The binder covered a mostly helical face of RelE, a bacterial addiction module toxin. Leucine and aromatic side chains lay among charged ones on that face, and a neighbouring loop extended the patch. The binder itself was an 89-residue minibinder. All the structures here were computed, and the effects on binding were estimated from them rather than measured.

Target sequence: MKLIFDPRAEKFLDKIRDKERTKVFEYILLFEEYGFELDNRYLKKVTKNIWELRPKNIRLFFIKRATNYLIVHAMYKKSQKITKKTLKLLEKRIKSYL

Starting binder: FEGVKKLPKQQVLDLVKLGIATAKRQIAEAKREGNKEAAFEANYFYRLFQILYKRINNSPAGSKDYKFYVGIFAQRLEDFVNFLKRRAQ

Folding the sequences together gives this model.
């Protein structure tokens, strides 16, 4: 299984600190190997078909697409719960891929 | 742990293998102690080192991919050694 990036999510990763980017890649490697066997310290379900990877203070939101997974958005953690603003962004962005 | 990046590929793989075995022992020890946080941290290193072994092994020595995965290993090895020091206390 493979994670593919929306260009805007990729641009976010180019701007973060090197240590943060390394942790993101570690979590990507872990998900590609173990998938949904990973516990909720690594990933959580956000809504119906949206999941998040949780490398420290960064969140990577992804969906399943055919034979792989698409990271649609990446951001710094704002609060313990995802905001309505972020949910609207995710829904809009996902719609553009359907 | 910058010295790891200069080692021959087989010696890097041997070191990763040692890390895997050591992390596995730490998982068992932490579980016997009832220390859930140590068990989780040891399991993180165990899983990550297993992935890194495969990726390093499958990358030609000195290649871009090889350097990338060895770089990750070197950083996590530093954290792993610090974890082991805390466990020894």
């Amino acid at each position: 299984m493979k994670l593919i990036f929306d260009p805007r999510a990729e641009k976010f990763l180019d701007k973060i600190r090197d240590k943060e980017r390394t942790k993101v890649f570690e979590y990507i490697l872990l998900f590609e190997e173990y998938g949904f066997e990973l516990d909720n310290r690594y990933l959580k379900k956000v809504t119906k078909n949206i999941w998040e990877l949780r490398p420290k203070n960064i969140r990577l939101f992804f969906i399943k697409r055919a034979t792989n997974y698409l990271i649609v958005h990446a951001m710094y953690k704002k609060s313990q719960k995802i905001t309505k603003k972020t949910l609207k962004l995710l829904e809009k962005r996902i719609k553009s891929y359907l | 742990f910058e010295g790891v990046k200069k080692l021959p590929k087989q010696q890097v793989l041997d070191l990763v293998k040692l890390g895997i075995a050591t992390a596995k022992r730490q998982i068992a020890e932490a579980k016997r102690e009832g220390n859930k946080e140590a068990a989780f941290e040891a399991n993180y290193f165990y899983r990550l080192f297993q992935i890194l072994y495969k990726r390093i092994n499958n990358s030609p020595a000195g290649s871009k991919d090889y350097k990338f995965y060895v770089g990750i290993f070197a950083q996590r090895l530093e954290d792993f050694v610090n974890f082991l020091k805390r466990r020894a206390q």

In the starting model, binder helix 3 ran from the target's loop at Arg41 and Tyr42, across Leu29, Leu30 and Tyr34, to Glu32 and Glu33. Helix 4 lay against target Phe25, Glu26 and Leu29, close to Lys23. Each mutant was built on the working design, meaning the best one so far, and compared with it.

After Tyr44Ile and Arg55Thr, both in helix 3, the binder was predicted to bind far more loosely. Tyr44 had hydrogen-bonded to target Lys23 and Glu26 while resting against Tyr27, Leu30 and Tyr42, and Arg55 had formed a salt bridge with target Glu32. Isoleucine has no hydroxyl and threonine no charge, so either loss could have mattered. The mutant could not be placed reliably on the target, leaving no new contacts to inspect.

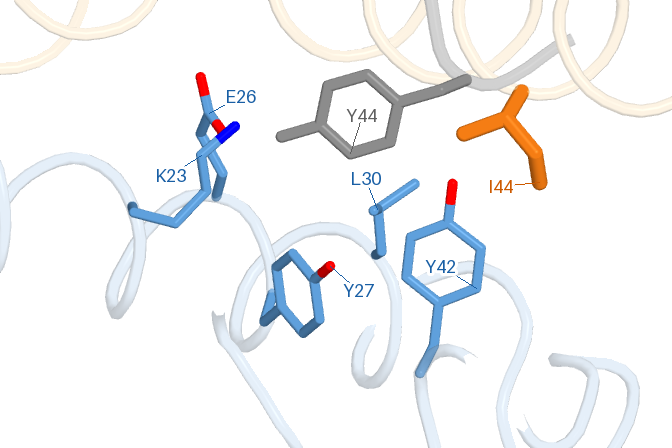
Tyr44Ile near target Lys23, Glu26, Tyr27, Leu30 and Tyr42, with the old side chain gray, the new one orange and the target's residues blue. Each close-up shows one of several predicted models, with close polar atoms joined by dashes; only those that persist from model to model count as bonds in the text.

With Leu18Lys and Arg47Met, the binder was expected to bind the target more readily. Position 18, in helix 2, made no lasting target contact either way. In helix 3, Arg47 had leaned on target Tyr34, whereas methionine reached Leu30 and Tyr42 as well, and binder Phe40 picked up target Asp39. A flexible, uncharged side chain plausibly suited that greasy patch better, although the pair was not separated. Both substitutions went into the working design.

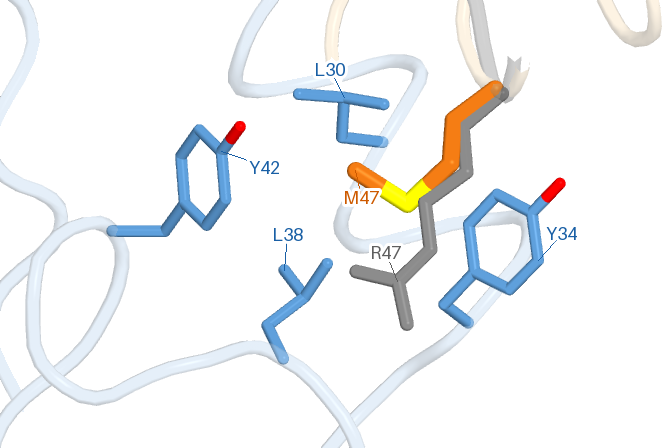
Arg47Met among target Leu30, Tyr34, Leu38 and Tyr42.

Carrying Pro8Asn and Tyr46Asp, the binder was predicted to attach about as firmly as before. Neither loop position 8 nor position 46 in helix 3 held a steady contact with the target, before or after, which probably explained the indifference. Neither substitution was kept.

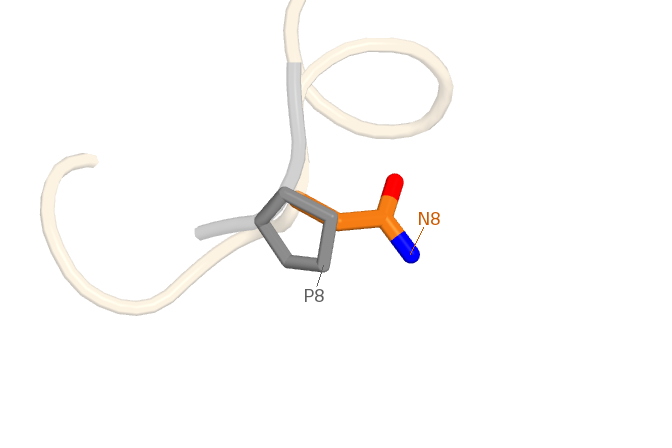
Pro8Asn, with no target residue near enough to draw.

Checked in silico, Tyr44Arg with Gln50Asn looked like a downgrade. Arginine at 44 still touched target Tyr42, but it gave up the hydrogen bonds and the Leu30 packing, and put a positive charge beside target Lys23. Asn50 lost the glutamine's faint touch on target Tyr34. In helix 4, Gln75 gained target Lys19 while Ile72 left Glu26. Poorer packing and charge repulsion at 44 seemed the likeliest causes.

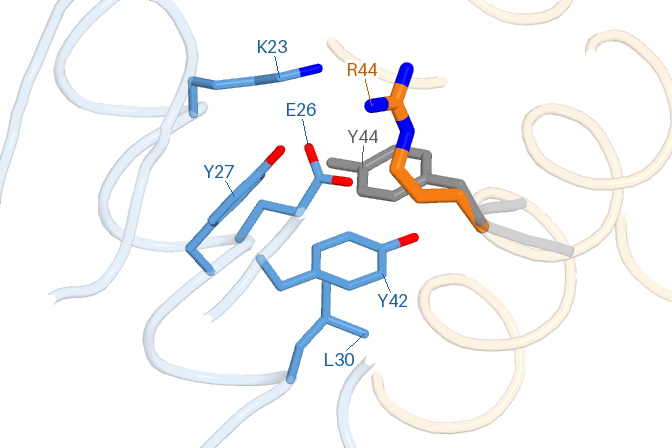
Tyr44Arg beside target Lys23, Glu26, Tyr27, Leu30 and Tyr42.

When Phe40Met and Phe68Trp went in, predicted affinity fell. Phe40 in helix 3 had covered target Asp39, Arg41 and Tyr42. Methionine kept only Arg41, and binder Glu37 lost its salt bridge to that same arginine. Trp68 in helix 4 lay against target Phe25 just as the phenylalanine had. The visible damage was therefore at the target's loop, though a cost from the bulkier tryptophan could not be excluded.

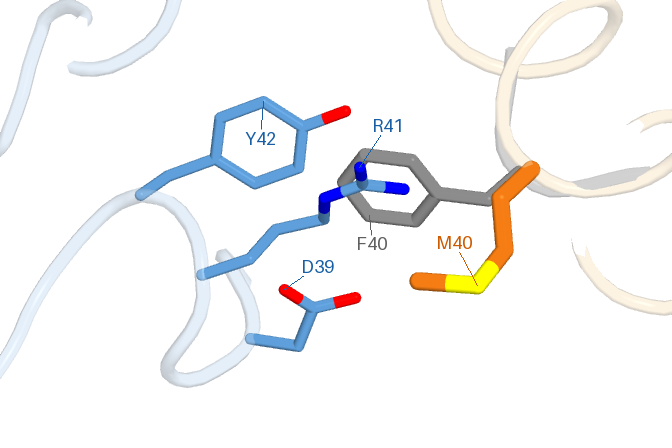
Phe40Met at target Asp39, Arg41 and Tyr42.

After Glu37Tyr and Gln50Leu, the binder likely bound much more loosely. Tyrosine at 37, in helix 3, gave up the salt bridge with target Arg41 and found no replacement. Leu50 only grazed target Tyr34, like the glutamine before it. Binder Met47 gained a backbone hydrogen bond to Tyr34, but that apparently did not make up for the lost charge pair.

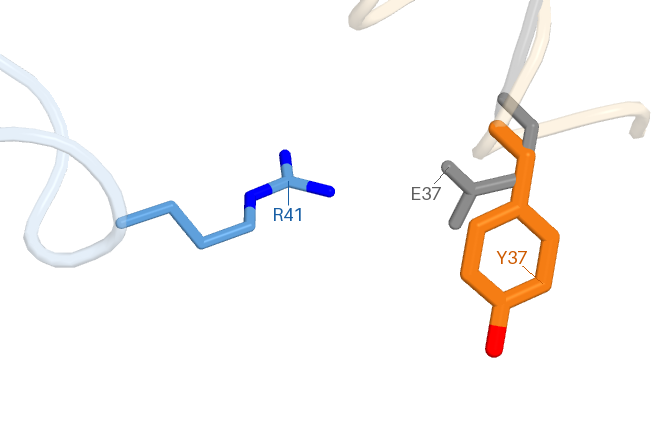
Glu37Tyr next to target Arg41.

Given Lys54Tyr and Arg76Lys, the modelled binder bound the target far less readily. Tyr54 in helix 3 lost the lysine's salt bridge to target Glu33 and made no steady contact. Lys76 in helix 4 behaved like the arginine, packing and pairing with target Glu26 while sitting near the like-charged Lys23. Binder Ile72 also came off Glu26. The broken bridge at 54 was the more obvious suspect.

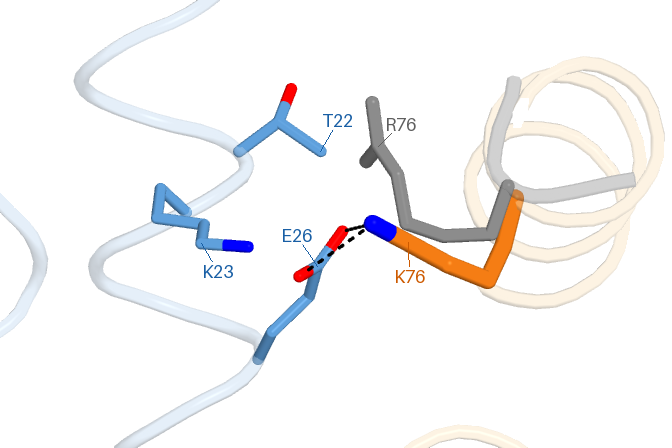
Arg76Lys near target Thr22, Lys23 and Glu26.

Carrying Phe40Tyr and Gln75Asn, the binder was expected to attach with roughly equal firmness. Tyr40 stayed on target Arg41 but let go of Asp39 and Tyr42, Asn75 lost a marginal touch on target Thr22, and binder Met47 added packing against target Leu38. Methionine at 40 had shed the same contacts, so their loss alone probably did not explain that earlier decline. An aromatic ring by Arg41 may have been enough. The working design stayed as it was.

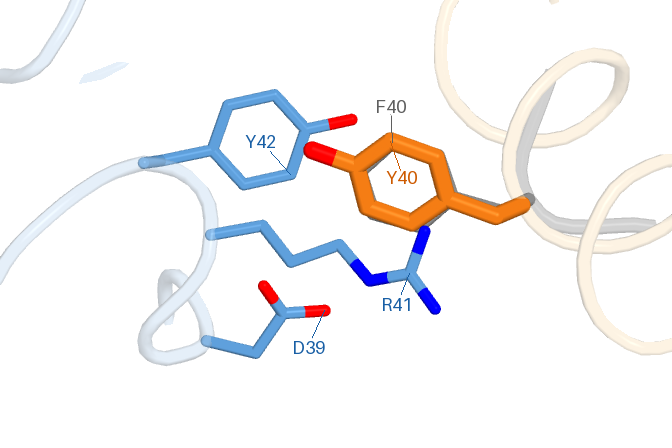
Phe40Tyr at target Asp39, Arg41 and Tyr42.

In the computed comparison, Glu37Pro with Phe68Met came out as a downgrade. Pro37 could not pair with target Arg41, and Met68 no longer held target Phe25, so a salt bridge and a ring-to-ring contact disappeared together. Proline can also strain a helix. Any of these could have contributed.

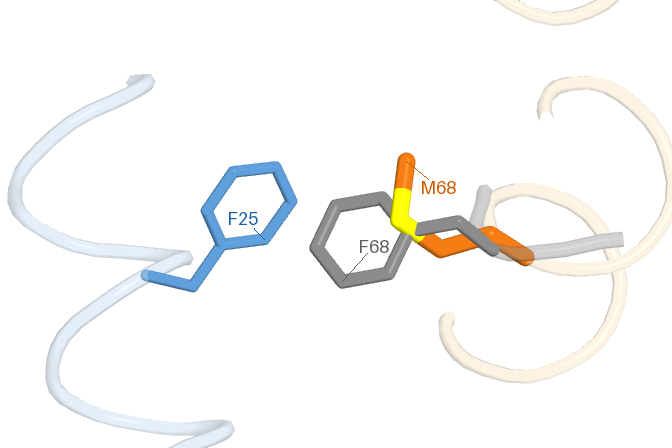
Phe68Met beside target Phe25.

With Glu37Ala and Tyr44Phe put in, predicted affinity dropped. Alanine left target Arg41 without its acidic partner. Phe44 preserved the packing on target Leu30 and Tyr42 but, lacking the hydroxyl, made no hydrogen bonds to Lys23 or Glu26. Keeping the ring's contacts evidently did not cover the polar losses, though I could not divide the cost between the two sites.

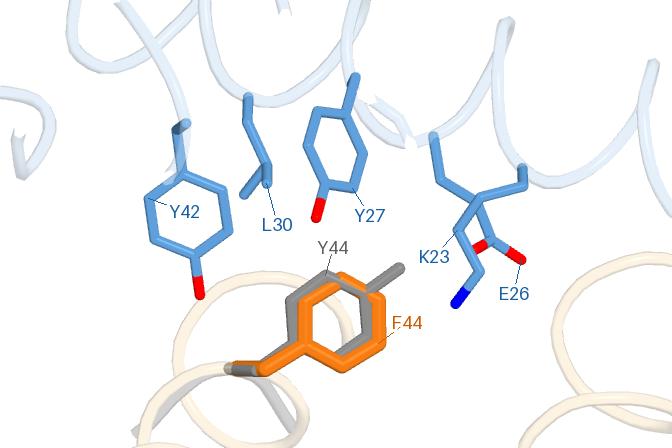
Tyr44Phe among target Lys23, Glu26, Tyr27, Leu30 and Tyr42.

After Glu37Asp and Leu48Phe, modelled binding was far looser. Asp37 kept the bridge to target Arg41. Phe48, in helix 3, added target Leu29 to the leucine's contact with Glu26, and binder Met47 gained target Leu38 and a backbone hydrogen bond to Tyr34. However, binder Arg55 lost its bridge to target Glu32, and Ile72 left Glu26. My guess was that the larger ring, or the shorter acid, shifted how the binder sat.

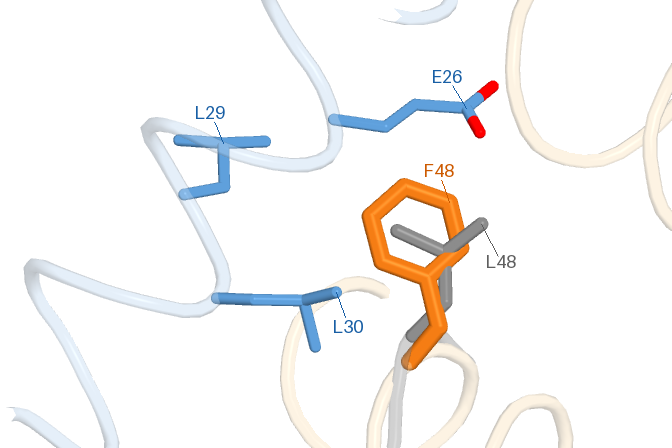
Leu48Phe against target Glu26, Leu29 and Leu30.

Bearing Tyr44Phe and Lys54Met, the binder was predicted to bind much less readily. Phe44 again kept its packing and lost its hydrogen bonds. Met54, about as long as lysine but uncharged, merely brushed target Glu33, and binder Phe40 slipped off target Asp39. Both replacements roughly preserved shape, which suggested that the polar groups mattered at one or both positions.

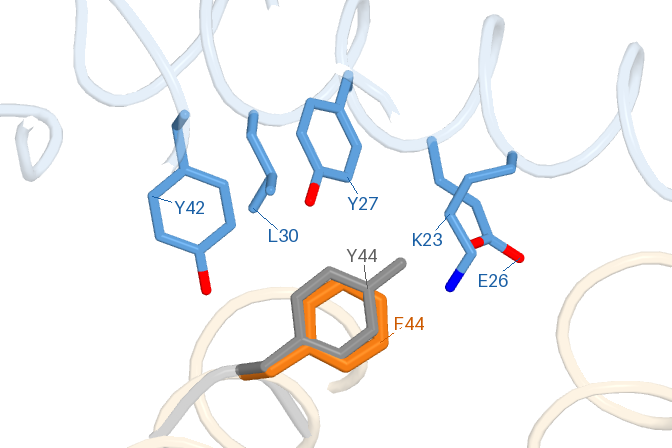
Tyr44Phe near target Lys23, Glu26, Tyr27, Leu30 and Tyr42.

Carrying Ile51Glu and Arg55Glu, the binder was expected to attach far less firmly. Ile51 in helix 3 had nestled among target Leu29, Leu30, Glu33 and Tyr34, and Arg55 had paired with target Glu32. No trustworthy bound arrangement emerged for the mutant. In the old arrangement, one new acid would have sat in a largely hydrophobic site and both would have faced target glutamates, a plausible source of repulsion.

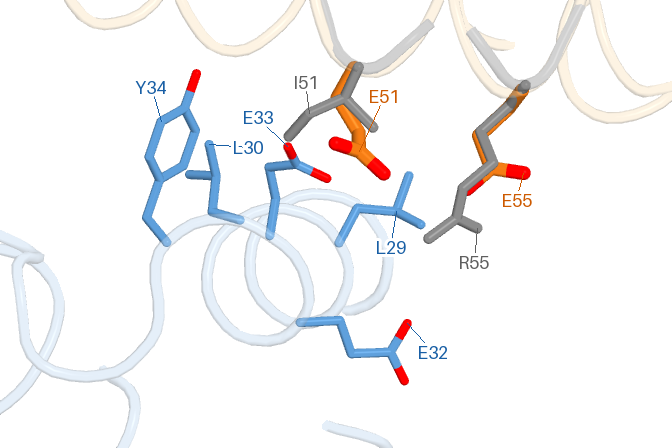
Ile51Glu and Arg55Glu laid onto the working design's pose, with target Leu29, Leu30, Glu32, Glu33 and Tyr34.

Checked in silico, Lys36Glu with Arg76Ala looked like a large upgrade. Position 36 in helix 3 had no steady target contact in either form. Ala76 only skimmed target Glu26, giving up the arginine's salt bridge but also removing a positive charge from beside target Lys23. That lysine now paired with binder Asp79 instead of hydrogen-bonding to Tyr44, although Asp79 also came near the like-charged Glu26. Binder Gln75 settled against target Lys19.

I inferred that helix 4 sat better without the long basic side chain, though Glu36 might have helped through overall charge. Both substitutions were carried into the working design.

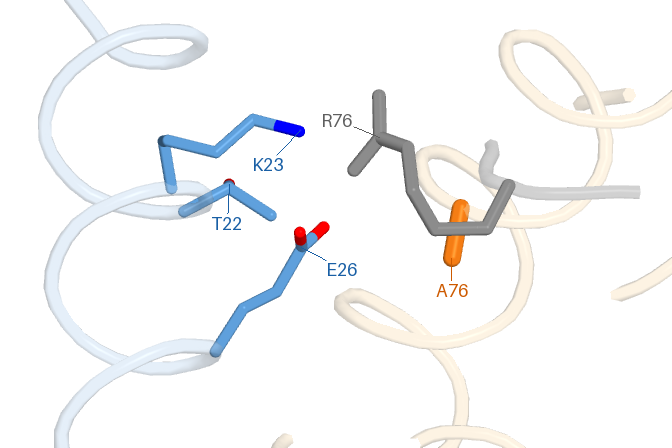
Arg76Ala near target Thr22, Lys23 and Glu26.

When Glu37Tyr and Arg55Phe were introduced, computed affinity fell. Tyr37 just grazed target Arg41, and Phe55 traded the bridge to target Glu32 for a glancing touch on Leu29. Rings that found little to rest on seemed poor replacements for charge pairs at either end of the helix 3 contact.

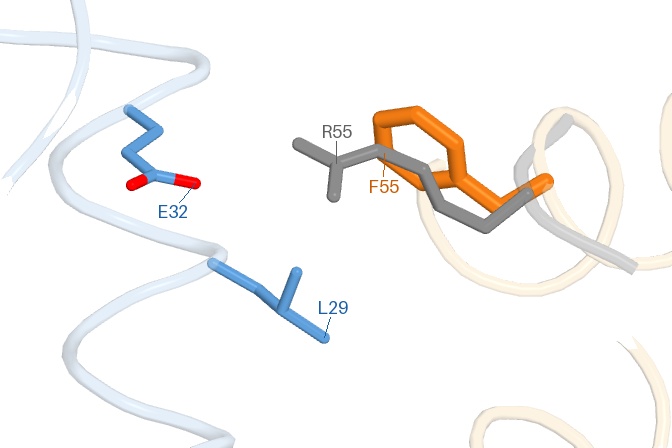
Arg55Phe by target Leu29 and Glu32.

After Ile51His and Gln75Ile, the binder likely bound far more loosely. His51 hydrogen-bonded to target Glu33 and the Leu29 backbone and still packed on both residues, but it lost Leu30 and Tyr34. Binder Met47 lost target Leu30 too, while Ile75 kept target Thr22 and dropped Lys19. The new hydrogen bonds apparently could not repay the lost packing.

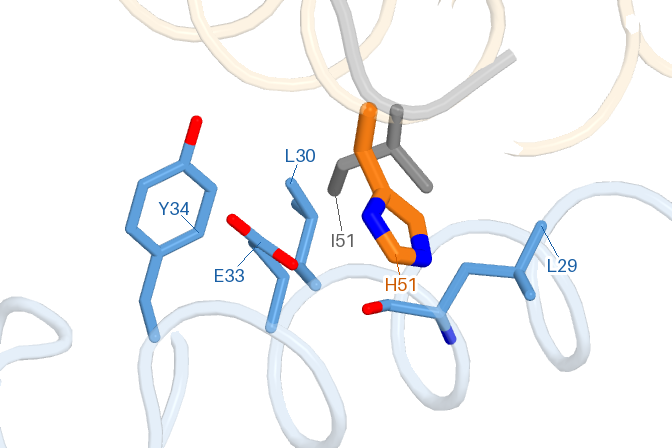
Ile51His among target Leu29, Leu30, Glu33 and Tyr34.

With Leu52Val and Asp79Ala, the binder was predicted to bind about as readily as before. Position 52 in helix 3 only skirted target Leu29 either way. Ala79 removed the bridge to target Lys23 along with the unfavorable approach to Glu26, effects that may have cancelled. Binder Ile72 also gained target Leu29, and Gln75 hydrogen-bonded to the target's Lys19 backbone. The Asp79 bridge thus looked dispensable, but the mutant was not adopted.

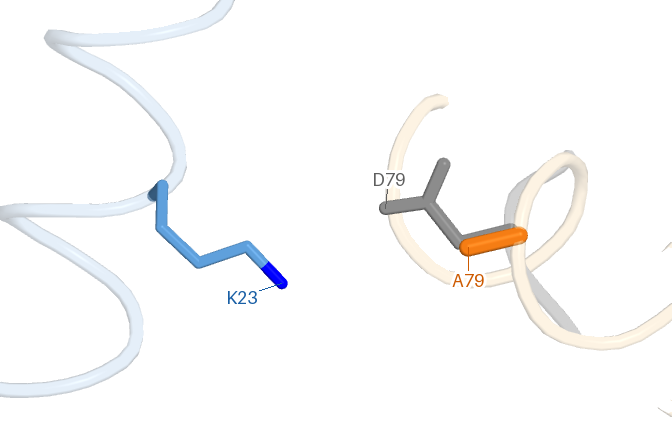
Asp79Ala next to target Lys23.

Carrying Lys18Leu and Ala76Arg, both returns to starting residues, the binder was expected to attach much less firmly. Position 18 still had no steady target contact. Arg76 regained its bridge to target Glu26 and its proximity to Lys23, and binder Tyr44 recovered its hydrogen bond to that lysine. Binder Gln75 lost target Lys19, and Asp79 moved away from Lys23 and Glu26. This mirrored the earlier rearrangement with Glu36 still present, strengthening the case against arginine at 76 without fully isolating it.

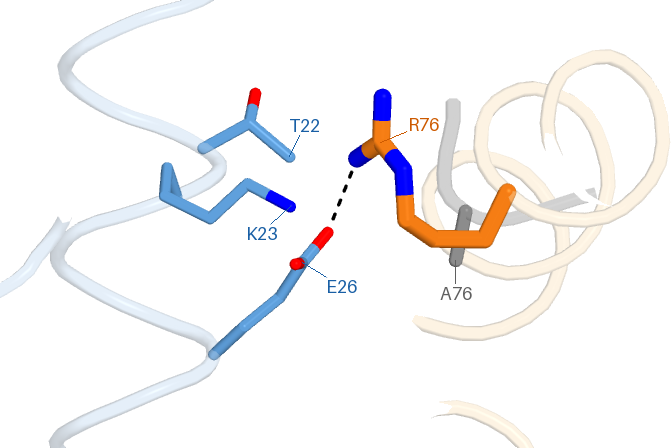
Ala76Arg near target Thr22, Lys23 and Glu26.

The best design overall combined Leu18Lys, Lys36Glu, Arg47Met and Arg76Ala. It had a confidently modelled interface and was predicted to bind far better than the starting binder.

Final binder: FEGVKKLPKQQVLDLVKKGIATAKRQIAEAKREGNEEAAFEANYFYMLFQILYKRINNSPAGSKDYKFYVGIFAQALEDFVNFLKRRAQ

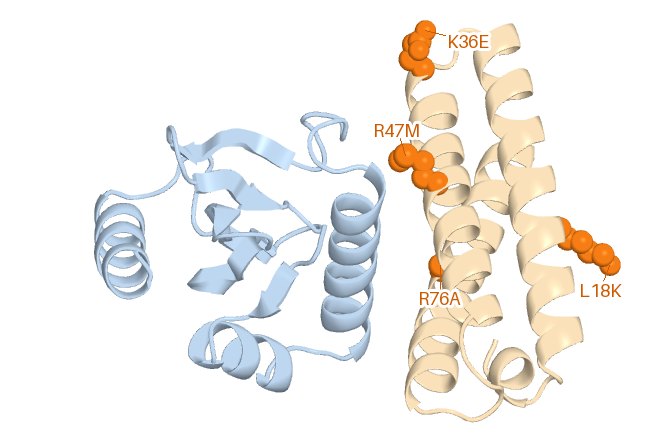
The whole final complex, with the target pale blue, the binder pale orange and the side chains that differ from the start as orange spheres.

Since substitutions came in pairs, the preferences at single positions remained inferences. The predictions favored a hydrophobic core on helix 3, with Met47 and Ile51 covering target Leu29, Leu30, Tyr34 and Tyr42 between them, and a modestly sized Leu48 against Glu26. They favored tyrosine at 44, offering a ring for packing and a hydroxyl for target Glu26, and an aromatic residue at 40 by the target's loop. Around that core they favored matched charges: binder Glu37 for target Arg41, Lys54 for Glu33 and Arg55 for Glu32.

On helix 4, the favored arrangement had Phe68 on target Phe25, Tyr69 on Leu29, Ile72 and Gln75 along Thr22 and Lys19, and a small, neutral residue at 76. The things to avoid, by these predictions, were polar or acidic residues at 51, extra bulk at 48, loss of the helix 3 salt bridges or the Tyr44 hydroxyl, and a long positive side chain beside target Lys23, even one that could pair with Glu26.